# Minibinder edits against SecB

The target is the preprotein translocase subunit SecB from Brevibacterium.

Target sequence: MPRNESATAVLINVSLVGVVAQSKTLFGQEFDVQDGDDPKVELQVLSNEADDTSGFGVKLEISHTTSDMRISIEAVADYEGPLPEIGSEDLADLMEDSALPTLFPFVYEAFRSTAARLPGEQPIIPAKRPNFSNNA

Starting binder sequence: MRRRKYKELLKVRIWLLYDDDDGDDEPVLKLRLFDFELSEEALRELVEAFRENGNKRFEIEVEDDDDDGDAVDAAGFIALVLKLIKFFLEWRQ

Folding the sequences together gives this model.
């Protein structure tokens, strides 16, 4: 089965480009959690301003603000080659086969390790159990 | 050698929203789309794809932009959104 290498996009680098990590717990304060502070993922497709046929980027941000802490991690995967057309299956395939499986573990690990270093209640992964355990 | 300068072409944002805890852990998915227009047909197809994927609680929000580019082709865009949702839901575990 042919791979999508004929599209000529090649991953060349992954880097963290933004880290926000704040805790107010030791100062007797809390973040005022708003609706936009729920767990969030943001994906951006970025063209090279100098030449949009020679390279592009994919940026992933994961963020969450709880009463105890505010965490945001952003990373960019840099690609050589032409950007597939927006809305095309080629772009969707690139995301599924390369960009997302590269960026999510990278950003997710950074998110967890960063949150673990802050004082306060860690951001909660929703439990599948009923409220029984949460009321103990 | 200078690093690349990037210009945004596409942005998709998804939140996991939780209502009152009633023992159902399925979140409400809120989707916000930027920097492009979806045709009415593409939006309808996206909603149908969410329902076929089993997402019974979701919100879709499209932010208008001054960029009046052509509507994005639905098939590829819907595939991208569903793949992003799949990866994001795996993150919460």
């Amino acid at each position: 089965m042919p791979r999508n290498e004929s599209a000529t996009a090649v991953l060349i680098n992954v880097s963290l480009v933004g880290v926000v990590a704040q805790s107010k717990t030791l100062f007797g304060q809390e973040f005022d959690v708003q609706d936009g502070d729920d767990p969030k993922v943001e994906l951006q497709v970025l063209s090279n301003e100098a030449d949009d046929t020679s390279g592009f980027g994919v940026k992933l941000e994961i963020s969450h603000t709880t009463s105890d802490m505010r965490i945001s991690i952003e990373a960019v995967a840099d690609y050589e080659g032409p950007l597939p057309e927006i809305g095309s299956e080629d772009l969707a395939d690139l995301m599924e086969d390369s960009a997302l499986p590269t960026l999510f573990p990278f950003v997710y690990e950074a998110f967890r390790s960063t949150a673990a270093r802050l004082p306060g209640e860690q951001p909660i992964i929703p439990a599948k159990r009923p409220n029984f355990s949460n009321n103990a | 050698m200078r690093r690349r300068k990037y210009k945004e072409l596409l942005k998709v944002r998804i939140w996991l929203l939780y209502d009152d805890d009633d023992g159902d852990d399925e979140p409400v998915l809120k989707l916000r789309l930027f920097d492009f227009e979806l045709s009415e047909e593409a939006l309808r197809e996206l909603v149908e794809a969410f329902r076929e994927n089993g997402n019974k609680r979701f919100e879709i929000e499209v932010e208008d932009d001054d960029d009046d580019g052509d509507a994005v082709d639905a098939a590829g865009f819907i595939a991208l959104v569903l793949k992003l949702i799949k990866f994001f839901l795996e993150w919460r575990q």

All structures and effects on binding described here are computational predictions, not measurements.

## 1. Phe87Tyr

Checked in silico, Phe87Tyr looks like a wash, so the starting design remains the incumbent. Position 87, on the binder's second helix, rests against the target's helical residues Leu100, Pro101 and Phe104. Tyrosine keeps the ring and the same neighbors, and its hydroxyl finds no hydrogen-bond partner on the target.

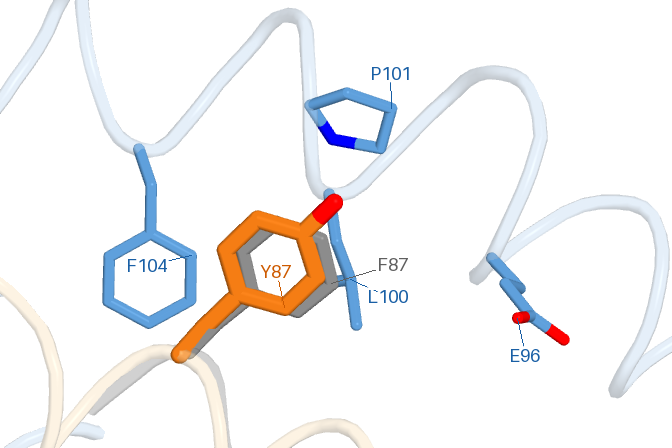
Phe87Tyr, with the old side chain in gray, the new one in orange, and target Glu96, Leu100, Pro101 and Phe104 in blue. Only one of the repeated predictions is pictured each time, with dashes for its possible hydrogen bonds; a bond that most other predictions lack is treated as absent in the text.

## 2. Lys7Glu and Leu9Met

The predicted effect of Lys7Glu with Leu9Met is detrimental, and the mutant is dropped. Both sit on the binder's first strand, which pairs with a target strand through backbone hydrogen bonds. Lys7 lies against target Glu49, so glutamate puts like charges together; a hydrogen bond to target Ser47 also goes. Met9 adds packing with target Val45 and Ile86. Charge repulsion is a plausible cause, though neither edit is tested alone.

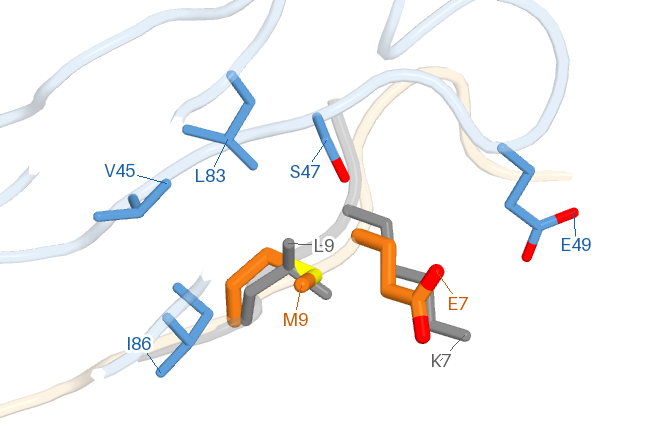
Lys7Glu and Leu9Met, with target Val45, Ser47, Glu49 and Ile86.

## 3. Leu9Phe and Leu16Thr

In the prediction, Leu9Phe with Leu16Thr appears neutral, and the incumbent stays. Phe9 keeps the backbone bond to target Val45 while its side chain trades target Ser47 for Ile86. Further along the strand, Thr16 loses the backbone bond that leucine makes with target Pro39. The changes may be minor, or may offset each other.

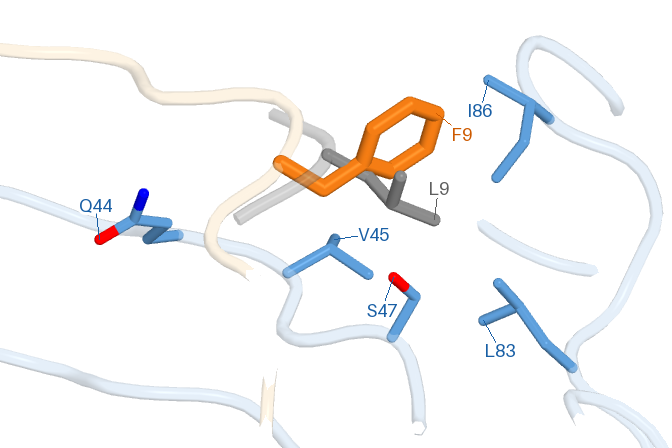
Leu9Phe, with target Val45, Ser47 and Ile86.

## 4. Leu17Glu and Arg92Phe

Judged against the incumbent, the mutant with Leu17Glu and Arg92Phe has a firmer predicted hold and becomes the new incumbent. Arg92, at the end of the binder's second helix, only grazes target Ile125 and Pro126. Phenylalanine settles against both and also reaches target Val41, Ile62 and Tyr108, a largely nonpolar group better suited to a ring than to a charge.

On the first strand, Glu17 gives up leucine's packing with target Asp38, and binder Leu16 loses its backbone bond to target Pro39. The new aromatic packing is the likelier source of the gain, but the edits are not separated and both carry forward.

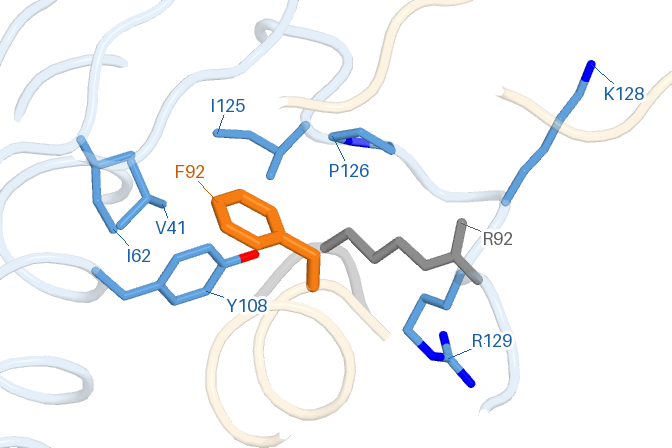
Arg92Phe, with target Val41, Ile62, Tyr108, Ile125 and Pro126.

## 5. Leu16Val and Glu17Pro

With Leu16Val and Glu17Pro, the design is predicted to be a far poorer binder than the incumbent, which stays. The local contacts do not explain this: Val16 restores the backbone bond to target Pro39, and Pro17, like glutamate, hardly meets target Asp38. Proline lacks a backbone NH and fits poorly in strands, so it may disturb the binder's sheet, though valine could share the blame.

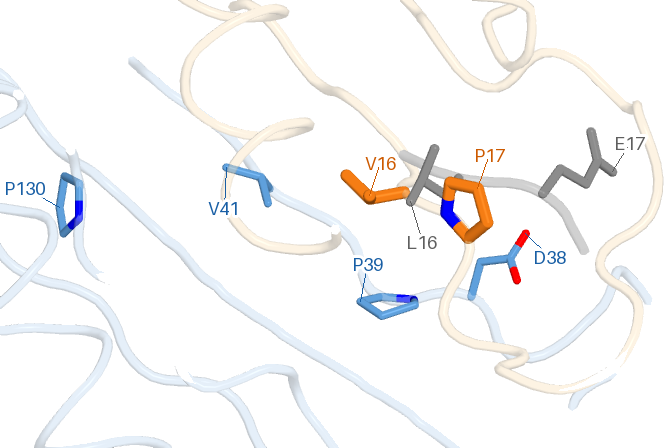
Leu16Val and Glu17Pro, with target Asp38, Pro39 and Val41.

## 6. Arg4Asp and Phe88Leu

Binding-wise, the mutant with Arg4Asp and Phe88Leu is predicted to be unchanged and is not kept. Arg4, in the binder's opening loop, forms a salt bridge with target Glu80 and hydrogen bonds to the backbone of target Phe56 and Tyr79. Aspartate makes no lasting contact. On the second helix, Leu88 retains phenylalanine's contact with target Val41 and adds Pro39 and Lys40. The binder also shifts, making the individual effects hard to read.

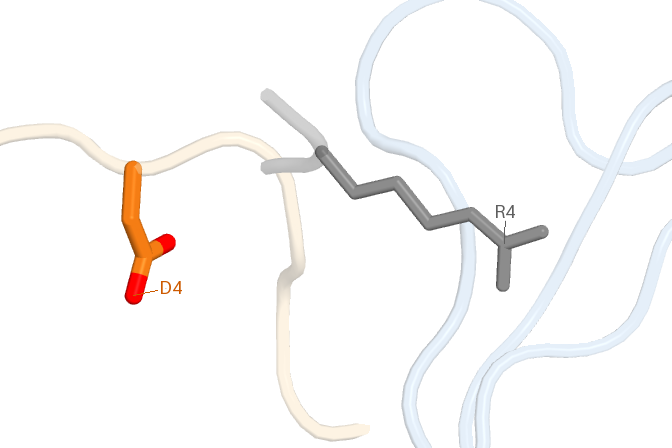
Arg4Asp, with the old binder overlaid on the new pose and no target residue near enough to draw.

## 7. Phe58Gln

Checked in silico, Phe58Gln looks no better or worse, and the incumbent stands. Neither side chain at this binder loop position touches the target consistently, which probably explains why a polar amide can replace the ring.

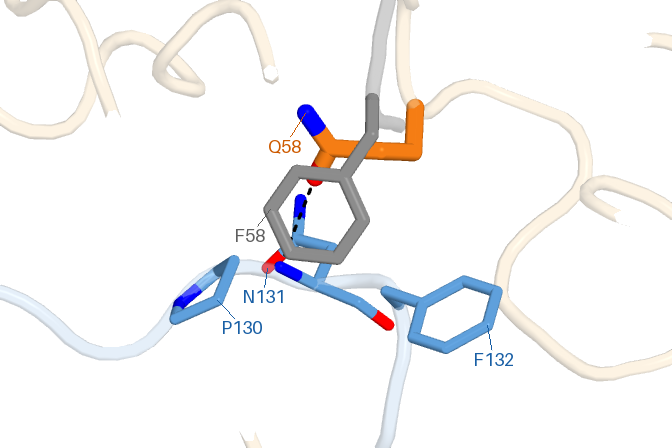
Phe58Gln, with target Pro130, Asn131 and Phe132.

## 8. Lys86Ile

The computed effect of Lys86Ile is neutral, and the edit is left behind. Lys86, on the binder's second helix, forms a salt bridge with target Glu96. Isoleucine instead leans on target Phe132 as the pose shifts. The nonpolar contact may compensate for the lost charge pair.

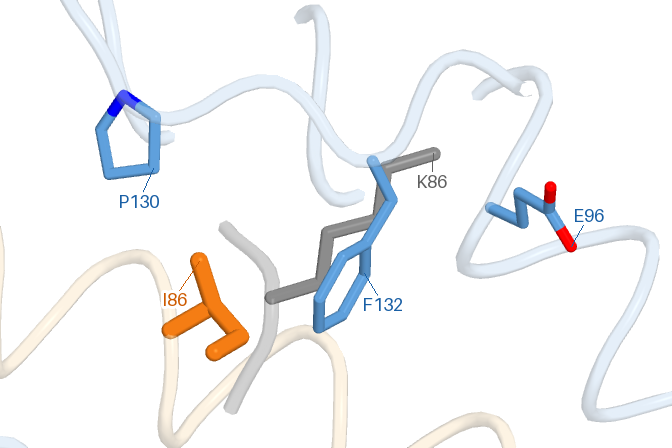
Lys86Ile, with target Glu96, Pro130 and Phe132.

## 9. Lys11Thr

As modelled, Lys11Thr appears to leave binding where it is, so lysine stays. On the binder's first strand, Lys11 lies against target Gln44. Threonine, a good strand former, hydrogen bonds to Gln44 and also touches target Glu42. The added bond may gain little because these polar groups can bond to water instead.

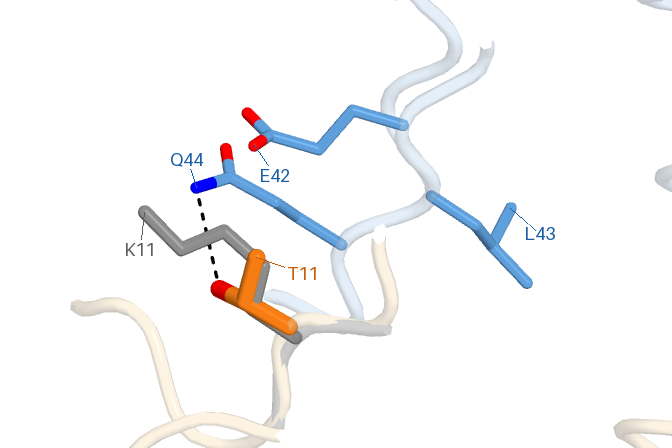
Lys11Thr, with target Glu42, Leu43 and Gln44.

## 10. Leu84Trp

Judged against the incumbent, the Leu84Trp mutant's predicted hold is neither firmer nor looser, and it is not adopted. From the binder's second helix, Leu84 contacts target Leu43, Leu100 and Phe104. Tryptophan loses Phe104 but reaches target Val45 and Met95, while binder Gly76 and Phe77 lose their backbone bonds to target Gly87. This nonpolar site seems to accept the bulk without rewarding it.

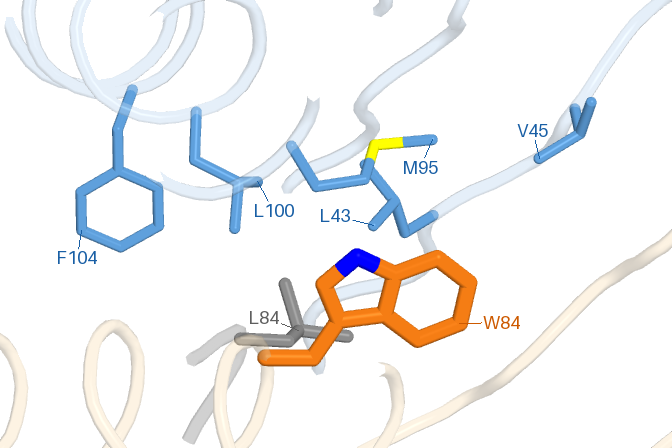
Leu84Trp, with target Leu43, Val45, Met95, Leu100 and Phe104.

## 11. Tyr6Glu

With Tyr6Glu, the binder is predicted to be on par with the incumbent, which remains. Tyr6, early in the first strand, covers target Leu46, Ser47, Asn48, Phe56 and Gly57, and hydrogen bonds to Asp78 and the Phe56 backbone. Glutamate keeps only Leu46. The pose shifts, and binder Arg4 loses contacts too. New packing of binder Leu9 and Leu10 against target Leu83 and Ile86, respectively, may make up the difference.

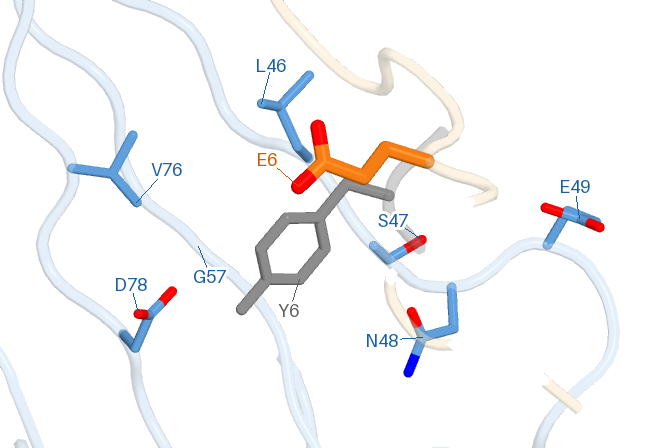
Tyr6Glu, with target Leu46, Ser47, Asn48, Gly57 and Asp78.

## 12. Leu89Val

Binding-wise, the Leu89Val mutant is computed to be unchanged and is set aside. Leu89, on the binder's second helix, only brushes target Pro130, and the shorter valine has no stable partner. Although the pose moves, there seems to be little here to lose.

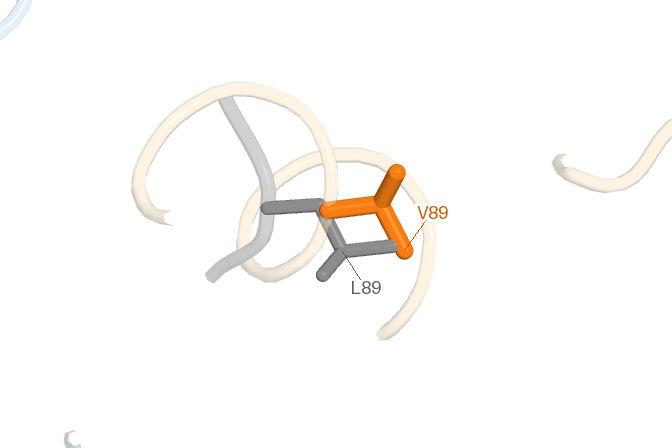
Leu89Val, with the old binder overlaid on the new pose and no target residue near enough to draw.

## 13. Trp91Tyr

Checked in silico, Trp91Tyr looks like an upgrade, and this mutant becomes the incumbent. Near the end of the binder's second helix, both rings lie against the target's helical Phe104, Pro105 and Tyr108. Neighboring binder Phe92 gains target Pro39 and loses Ile125. The smaller ring may fit this surface more comfortably, but the contacts alone do not account for the gain.

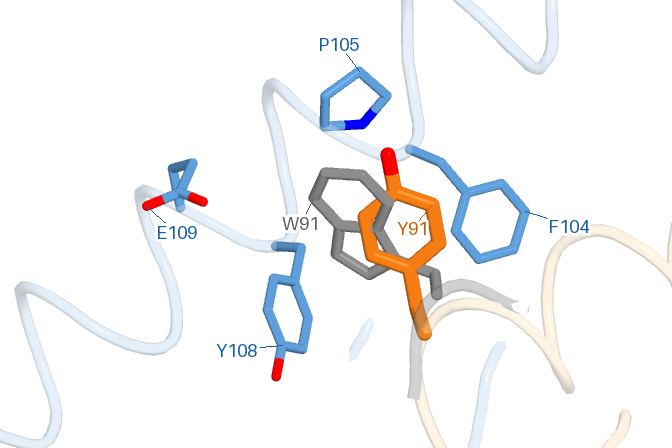
Trp91Tyr, with target Phe104, Pro105, Tyr108 and Glu109.

## 14. Arg4Ala

The predicted effect of Arg4Ala is neutral, so arginine is retained. Alanine gives up the salt bridge to target Glu80, the packing with Gly55 and the bonds to the Phe56 and Tyr79 backbone. Together with the earlier aspartate mutant, this suggests that the binder's loop arginine contributes little despite its contacts.

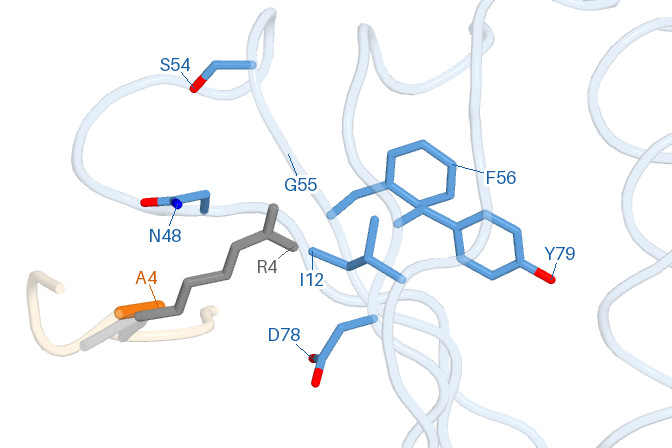
Arg4Ala, with target Gly55, Phe56, Asp78 and Tyr79.

## 15. Asp73Glu

In the prediction, Asp73Glu appears to compromise binding and is rejected. Asp73, in the loop just before the binder's second helix, makes only glancing contact with target Gly87, and glutamate loses even that. Far away, binder Phe92 loses target Val41 and Tyr108. Aspartate often caps the start of a helix better than glutamate, so the edit may unsettle this helix, though the contacts do not establish that.

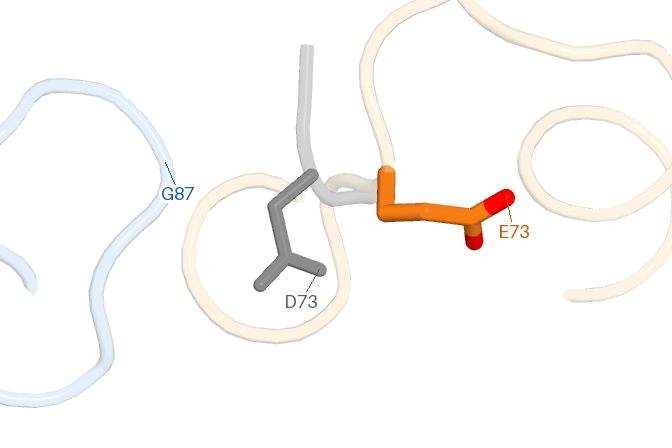
Asp73Glu, with target Gly87.

## 16. Lys11Tyr

Judged against the incumbent, Lys11Tyr gives about the same predicted hold and is not carried forward. Tyrosine lies against target Glu42 and Gln44, as lysine does in this incumbent, and adds a hydrogen bond to Glu42. Binder Glu8 meanwhile loses its bond to target Gln44. As with threonine, a new polar bond here brings no evident benefit.

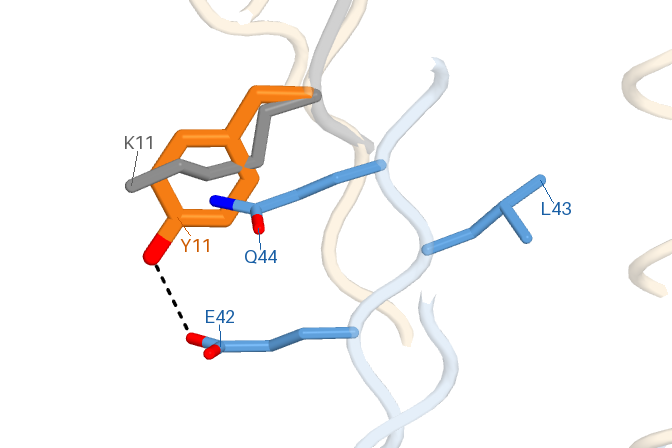
Lys11Tyr, with target Glu42, Leu43 and Gln44.

## 17. Ala74Gly and Phe87Tyr

With Ala74Gly and Phe87Tyr, the binder is expected to match the incumbent, which stays. Position 74, at the start of the second helix, has no persistent target contact as either residue. Tyr87 again preserves the packing with target Leu100, Pro101 and Phe104, in line with the first mutant.

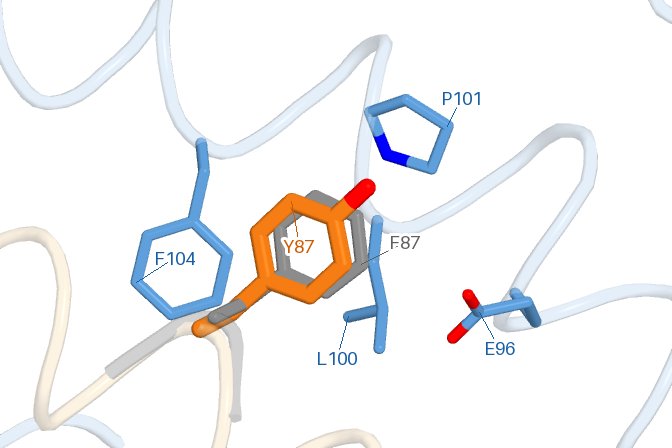
Phe87Tyr, with target Glu96, Leu100, Pro101 and Phe104.

## The resulting design

The best design is mutant 13, carrying Leu17Glu, Trp91Tyr and Arg92Phe. It is predicted to bind far better than the starting design, with a confidently modelled interface.

Final binder sequence: MRRRKYKELLKVRIWLEYDDDDGDDEPVLKLRLFDFELSEEALRELVEAFRENGNKRFEIEVEDDDDDGDAVDAAGFIALVLKLIKFFLEYFQ

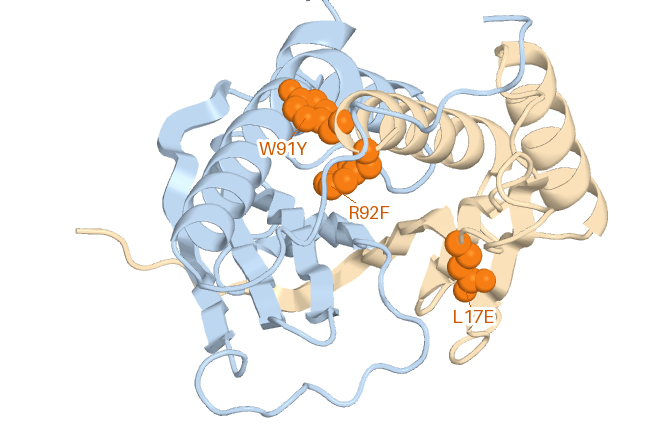
The final complex, with the target in pale blue, the binder in pale orange and the side chains that differ from the start as orange spheres.

## What SecB wants from a binder

The predictions favor a strand paired with the target backbone from Val41 to Glu49, using binder positions 5 to 14, and a helix covering the adjacent nonpolar surface. On that helix, binder Leu80, Leu84, Phe87 and Phe88 supply the packing, with tyrosine tolerated at 87 and tryptophan at 84. Binder Lys83 and Lys86 pair with target Glu96, although Lys86 is replaceable.

Both predicted gains involve the end of this helix. Tyrosine is favored over tryptophan at 91, against target Phe104, Pro105 and Tyr108. Phenylalanine at 92, introduced alongside Glu17, sits against target Val41, Ile62 and Tyr108. By contrast, binder positions 4, 6, 11, 58 and 89 tolerate the substitutions tried.

The predictions favor keeping binder Asp73 and avoiding the pairs Leu16Val with Glu17Pro and Lys7Glu with Leu9Met. Within those pairs, a proline in the strand and an acid facing target Glu49 are the likely, though unisolated, liabilities.